Mutating a minibinder against a Roseobacteraceae EAL domain-containing protein

The binder covered a patch of β-sheet and an adjoining helical stretch on an EAL domain-containing protein from Roseobacteraceae. This surface mixed aromatic, aliphatic and charged side chains, and the 66-residue binder met it with its first two helices. All structures and binding outcomes here were computed by prediction, and none was measured experimentally.

Target sequence: MEGYELLHENSYDYCLCNTLRVEVSQAEEALGAILYAISRNPSGFKVVVEPNIYLAKISERPQEGLPLFRIFFRLHEEKKRVDLLYVDHG

Starting binder: SEEHIEKMREHVKILEEAVKKGSKKVADFIEGLIRFAKDVLKDVSPEQKKKVRNIIKRLEKALKAL

Predicted complex (target, then binder):
């Protein structure tokens, strides 16, 4: 029932299209589970810039050709909103 | 684009302040922003390249200061 709205900042969409070096549909599928987890409990992830910038990591899946992914996001608790800032691969 | 450059500048300011206060937690975000800036560098005008290179220099300096 409780869920945070995930907003894509332009930088995040740029990363999806230009940085990840996998097909966009493959990237979206691989990120789906972690994005769902972020939407349900964003404050459960690690703060990397106080007070509200967090990091989520997704393990690599080498059998599928998928590297480790990192998502940086900003949390707005009052608005129940997450701004997705950047995504890259480790 | 100019929007990406302005956003990076905002984040660089935040990161420089955090490093001054002794925060070591910011290393991953600095590294991530350097990656983003290097990708943006490939797609911007010659005028904008100067701005993005400056951003990269500031981020590299901040990372070394950790």
């Amino acid at each position: 029932m409780e869920g945070y709205e995930l907003l894509h900042e332009n930088s995040y969409d740029y990363c999806l299209c230009n940085t990840l070096r996998v097909e966009v549909s493959q990237a979206e599928e691989a990120l789906g589970a972690i994005l769902y987890a972020i939407s349900r409990n964003p404050s459960g992830f690690k703060v990397v810039v106080e007070p509200n910038i967090y990091l989520a990591k997704i393990s690599e899946r080498p059998q599928e050709g998928l590297p480790l992914f990192r998502i940086f996001f900003r949390l707005h608790e009052e608005k129940k909103r997450v701004d997705l800032l950047y995504v890259d691969h480790g | 684009s100019e929007e990406h450059i302005e956003k990076m500048r905002e984040h660089v300011k935040i990161l420089e302040e955090a490093v001054k206060k002794g925060s070591k937690k910011v290393a991953d975000f600095i590294e991530g922003l350097i990656r983003f800036a290097k990708d943006v560098l490939k797609d911007v005008s010659p005028e904008q390249k100067k701005k993005v290179r400056n951003i990269i220099k500031r981020l590299e300096k901040a990372l070394k200061a950790l």

Each step was compared with the reference, the best design up to that point.

Step 1. Once His11→Val and Phe36→Asp were introduced, the predicted interaction weakened sharply, and no reliable complex emerged. Binder His11 had hydrogen-bonded to target Arg74 and Tyr86, which valine's side chain cannot do. Binder Phe36 had nestled among target Ser11, Tyr14, Cys15 and Tyr86, where a carboxylate would probably be costly to bury. Either loss could have been responsible.

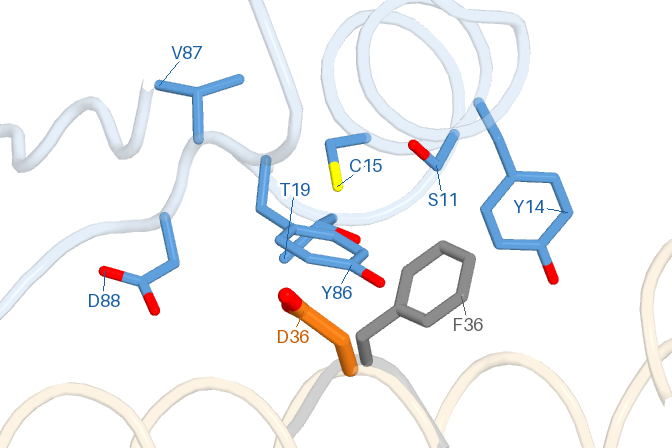
Phe36→Asp overlaid on the earlier pose near target Ser11, Tyr14, Cys15 and Tyr86, with the old side chain gray, the new one orange and target residues blue. Here and below, any dashes link polar atoms that lie close in one sampled model; the text counts only contacts that most of the models share.

Step 2. With Lys25→Ile and Asp28→Glu, the modelled association seemed to hold, and the reference stayed. Binder Ile25 gave up the salt bridge to target Glu50 but touched Val47 as well as Val48. The longer Glu28 still lay against target Leu55 and paired with Lys46 and Lys57 instead of Arg70, suggesting that an acid here had a choice of partners.

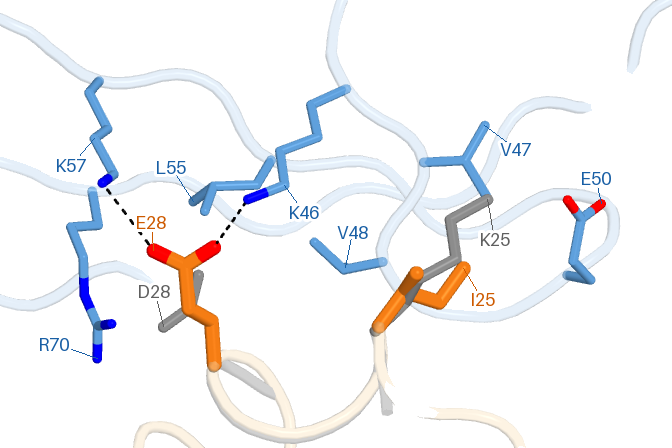
Asp28→Glu and Lys25→Ile with target Lys46, Val47, Val48, Glu50, Leu55, Lys57 and Arg70.

Step 3. The variant carrying Leu15→Arg and Leu33→Phe was predicted to be a far weaker binder, with no dependable placement. Binder Leu15 had grazed target Val49, and Leu33 had rested on target Tyr86. A charge beside the valine or a bulkier ring against the tyrosine may have spoiled the fit.

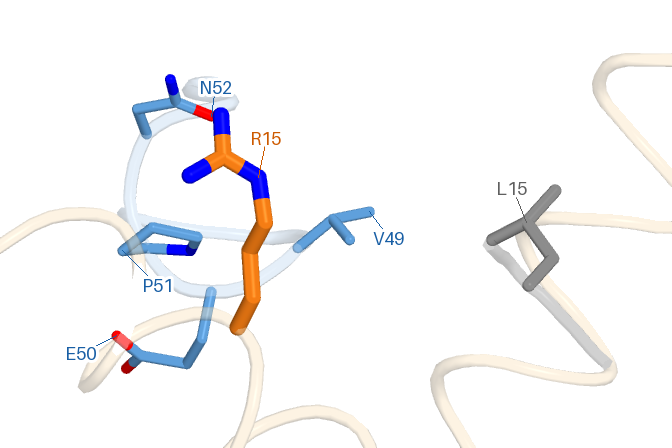
Leu15→Arg overlaid on the earlier pose near target Val49, Glu50, Pro51 and Asn52.

Step 4. Once His4→Leu and Gly32→Ala were in place, the computed interaction persisted essentially unaltered. Binder Leu4, in the first helix, added target Ser11 to the histidine's contacts with Asn10 and Tyr14. The methyl of Ala32, in the second, reached target Phe72. This extra packing brought no clear benefit, and neither mutation was kept.

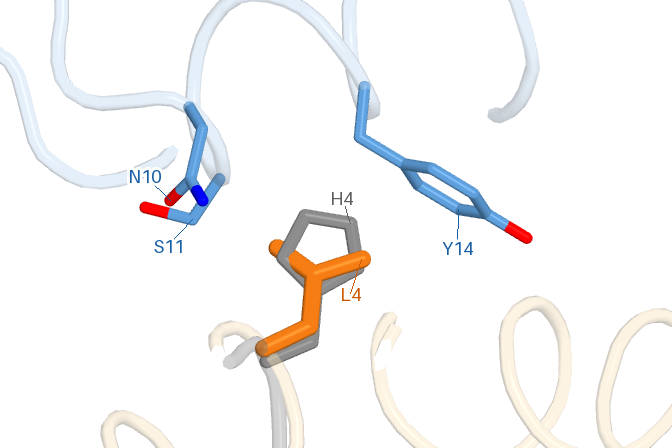
His4→Leu with target Asn10, Ser11 and Tyr14.

Step 5. With Lys25→Gly and Val40→Gln, the predicted association deteriorated. Glycine lost the salt bridge to target Glu50 and most of the contact with Val48, while binder Gln40 still touched target Tyr14. That bridge had been dispensable in step 2, so lost packing, a less stable helix or a polar group beside the tyrosine seemed likelier causes.

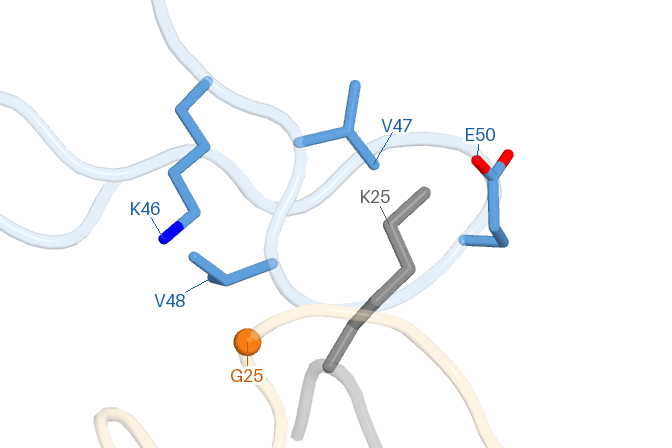
Lys25→Gly with target Lys46, Val47, Val48 and Glu50.

Step 6. The Glu31→Val and Arg35→Lys variant was modelled as neither stronger nor weaker, and was set aside. Binder position 31 only skirted target Arg70 with either side chain. Lys35 behaved like the arginine, touching target Asp88 and hydrogen-bonding to the His89 backbone while holding a positive charge near Arg70.

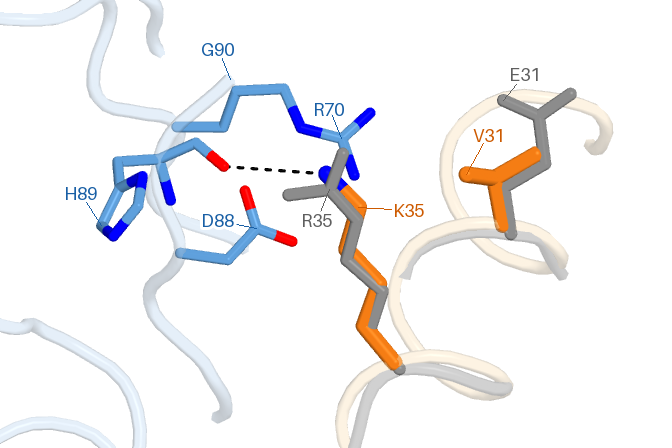
Arg35→Lys and Glu31→Val with target Arg70, Asp88, His89 and Gly90.

Step 7. Once Lys25→Ile and Phe29→His were introduced, the predicted interaction weakened greatly, leaving no trustworthy pose. Binder Phe29 had sat among target Val49, Ile53, Phe72 and Tyr86, a hydrophobic cluster ill suited to a smaller, polar ring. Because Ile25 had been tolerated in step 2, suspicion fell mainly on the histidine.

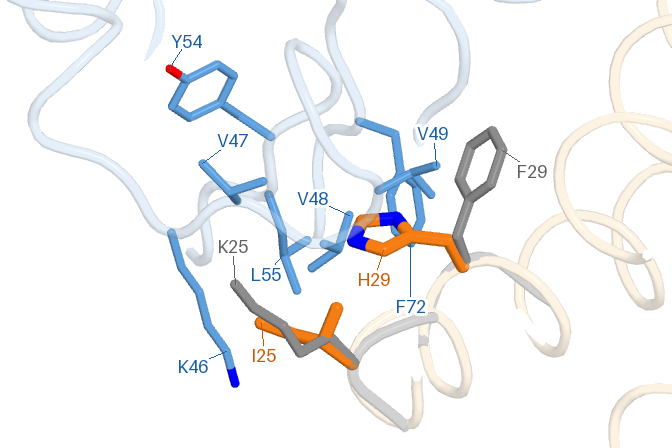
Phe29→His and Lys25→Ile overlaid on the earlier pose near target Val47, Val48, Val49, Leu55 and Phe72.

Step 8. With Lys7→Asn and Arg35→Asp, the computed association deteriorated badly. Binder Asn7 removed a positive charge near target Arg74 and hydrogen-bonded to Glu9 and Tyr86. Binder Asp35, however, lost the bond to the target's His89 backbone and placed an acid beside Asp88. That repulsion plausibly outweighed the new bonds, although the mutations were not separated.

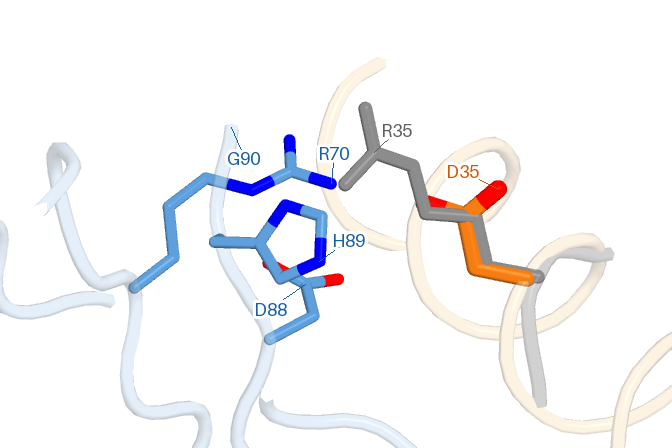
Arg35→Asp with target Arg70, Asp88, His89 and Gly90.

Step 9. The His4→Phe and Arg35→His variant was the stronger binder in the prediction and became the reference. Binder Phe4 spread across target Asn10, Ser11 and Tyr14. His35 hydrogen-bonded to target Asp88 and ended the like-charge encounter with Arg70. Binder Lys7 also settled against target Ser11 and Tyr86, while His11 lost its bond to Arg74. Broader aromatic packing and relieved repulsion could both have helped.

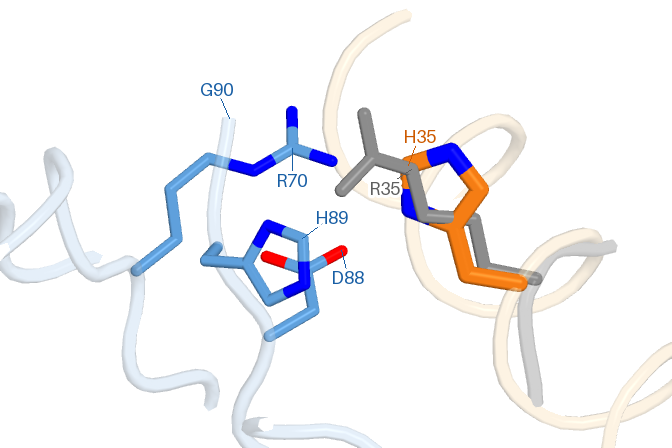
Arg35→His with target Arg70, Asp88, His89 and Gly90.

Step 10. Once His35→Tyr and Val40→Phe were introduced, the modelled interaction weakened. Binder Tyr35 reached target Thr19 and His89 and touched Asp88, but no longer hydrogen-bonded to it. Phe40 remained against target Tyr14. Elsewhere, binder Lys7 left target Ser11 and Tyr86, and Asp28 switched from Arg70 to Lys46, suggesting that the larger rings had nudged the binder's position.

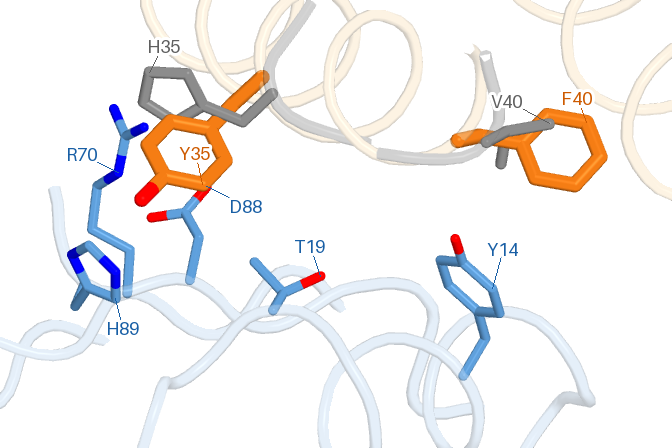
His35→Tyr and Val40→Phe with target Tyr14, Thr19, Arg70, Asp88 and His89.

Step 11. With Lys7→Ala and Val40→Thr, the predicted association fell away steeply, and the binder could not be placed reliably. In the reference, binder Lys7 had formed a salt bridge with target Glu9 and lain along Ser11 and Tyr86, probably beyond alanine's reach. Threonine made the side chain facing target Tyr14 more polar, which may have added to the cost.

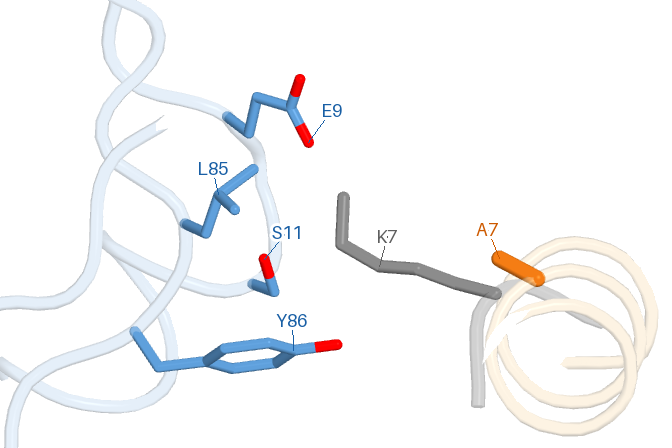
Lys7→Ala overlaid on the earlier pose near target Glu9, Ser11, Leu85 and Tyr86.

Step 12. The Asp28→Glu and Val40→Ile variant was predicted to bind about as well as the reference, which was retained. Binder Glu28 again traded target Arg70 for Lys46 and Lys57, and Ile40 preserved the aliphatic contact with target Tyr14. Binder Asp39 lost its hydrogen bond to target Thr19 without evident penalty.

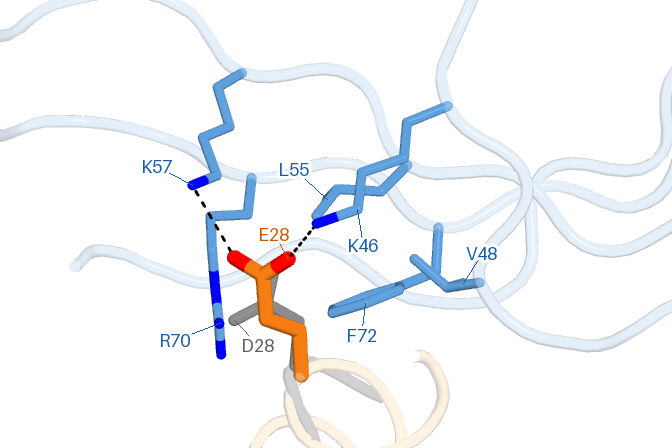
Asp28→Glu with target Lys46, Leu55, Lys57 and Arg70.

Step 13. Once Asp28→Trp and Phe36→Thr were introduced, the computed interaction weakened drastically and yielded no credible complex. Tryptophan could not replace the binder's salt bridge to target Arg70, and threonine was probably too small to span target Ser11, Tyr14, Cys15 and Tyr86. The result echoed step 1, though Phe36 had again not been changed alone.

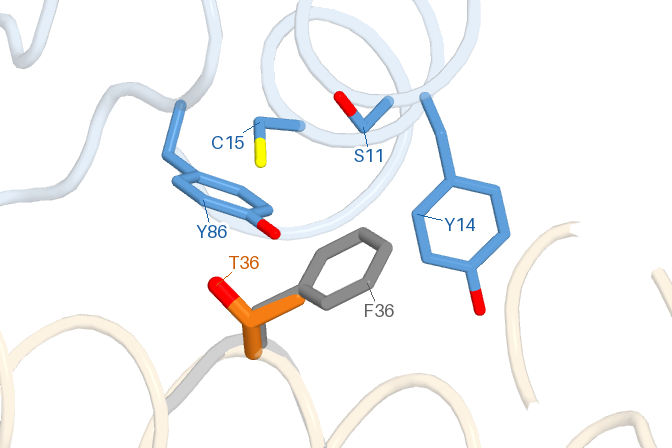
Phe36→Thr overlaid on the earlier pose near target Ser11, Tyr14, Cys15 and Tyr86.

Step 14. With Ser23→Asp and Asp39→Gly, the predicted association improved, and this variant became the reference. Binder Asp23, in a loop, made glancing contact with target Glu50, where serine had made none consistently. Gly39 shed the contacts with target Thr19 but kept the backbone hydrogen bond to Tyr14, and binder His35 now also leaned on target Asp88. Removing a side chain may have allowed closer seating, but the contacts did not clearly explain the gain.

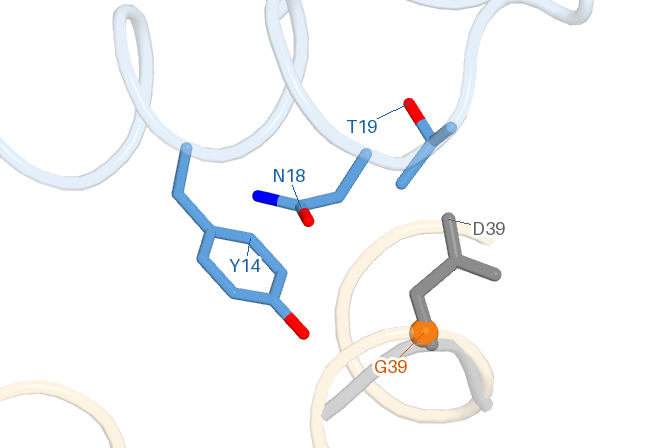
Asp39→Gly with target Tyr14, Asn18 and Thr19.

Step 15. The Val12→Ala and Lys64→Arg variant was computed to be neither stronger nor weaker, and was not carried forward. These binder positions, in the first and third helices, had no lasting target contact before or after. A new contact between binder Phe29 and target Leu85 made no evident difference.

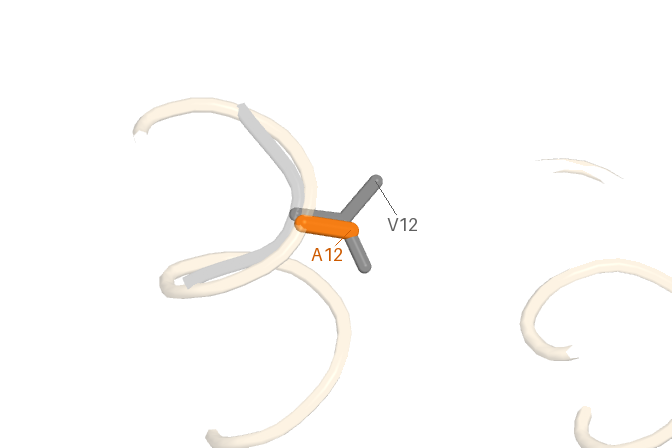
Val12→Ala, with no target residue close enough to be drawn.

Step 16. Once Phe29→Val and Asp43→Thr were introduced, the predicted interaction weakened severely, and the pose became uncertain. Valine was hydrophobic but probably too short to fill the space among target Val49, Ile53, Phe72 and Tyr86. The hydrogen bond from binder Asp43 to target Tyr14 may also have been lost.

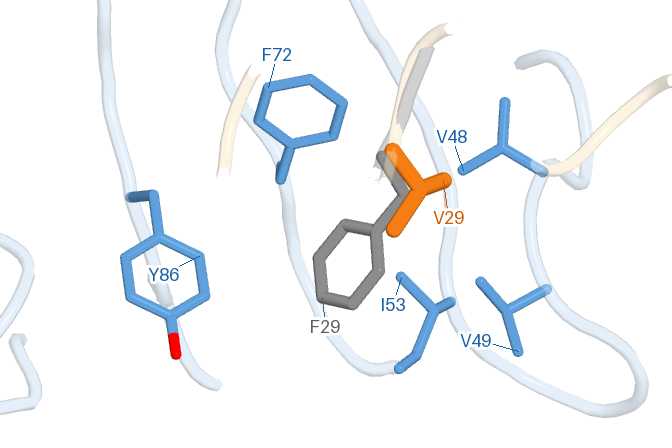
Phe29→Val overlaid on the earlier pose near target Val49, Ile53, Phe72 and Tyr86.

Step 17. With Glu10→Arg and Glu60→Lys, the modelled association seemed to hold, and the reference stood. Neither binder position steadily touched the target with either charge. Elsewhere, binder Lys7 gained a hydrogen bond to target Ser11, while binder Glu3 lost its bond to target Asn10.

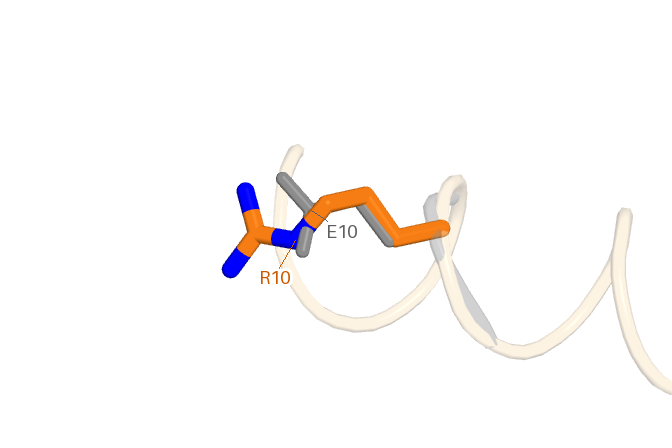
Glu10→Arg, with no target residue near enough to be shown.

Step 18. The Asp28→His and Phe29→Ile variant was predicted to be a much weaker binder, with no convincing pose. Binder Asp28 had paired with target Lys46 and Arg70, a role histidine was unlikely to fill. Isoleucine lacked the broad, flat ring that Phe29 had set against the target's hydrophobic cluster. Either mutation could have accounted for the drop.

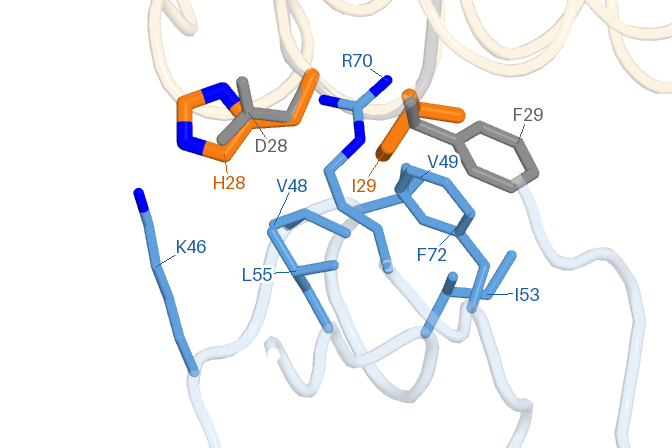
Phe29→Ile and Asp28→His overlaid on the earlier pose near target Lys46, Val49, Ile53, Arg70 and Phe72.

The best design overall came from step 14 and carried His4→Phe, Ser23→Asp, Arg35→His and Asp39→Gly. It was predicted to bind better than the start, with a confidently modelled interface.

Final binder: SEEFIEKMREHVKILEEAVKKGDKKVADFIEGLIHFAKGVLKDVSPEQKKKVRNIIKRLEKALKAL

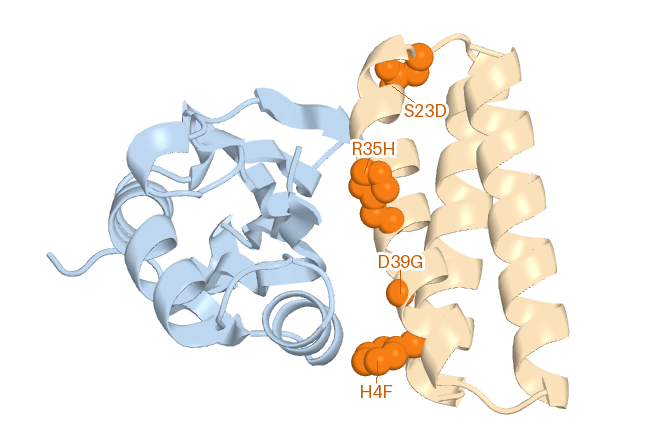
The final complex, with the target pale blue, the binder pale orange and the side chains that differ from the start as orange spheres.

Since mutations always came in pairs, the preferences at individual positions remained inferences. The predictions chiefly favored two phenylalanines on the binder's second helix: Phe29 against target Val49, Ile53, Phe72 and Tyr86, and Phe36 against target Ser11, Tyr14, Cys15 and Tyr86. Every variant that replaced either fared far worse. They also favored keeping binder Lys7, His11 and Leu33 around target Tyr86, and Leu15 near Val49.

Around these, the predictions favored an acid at binder position 28 for the target's basic residues, and histidine at 35 to bond with target Asp88. Near target Tyr14, they favored phenylalanine at binder position 4, glycine at 39, valine or isoleucine at 40, and the existing Asp43. Lysine or isoleucine served at 25, and Asp23 accompanied a gain without a clear role. The changes to avoid were smaller or polar replacements for Phe29 and Phe36, an acid facing target Asp88, glycine at 25, added bulk at 35 and 40 together, and polar side chains at 40.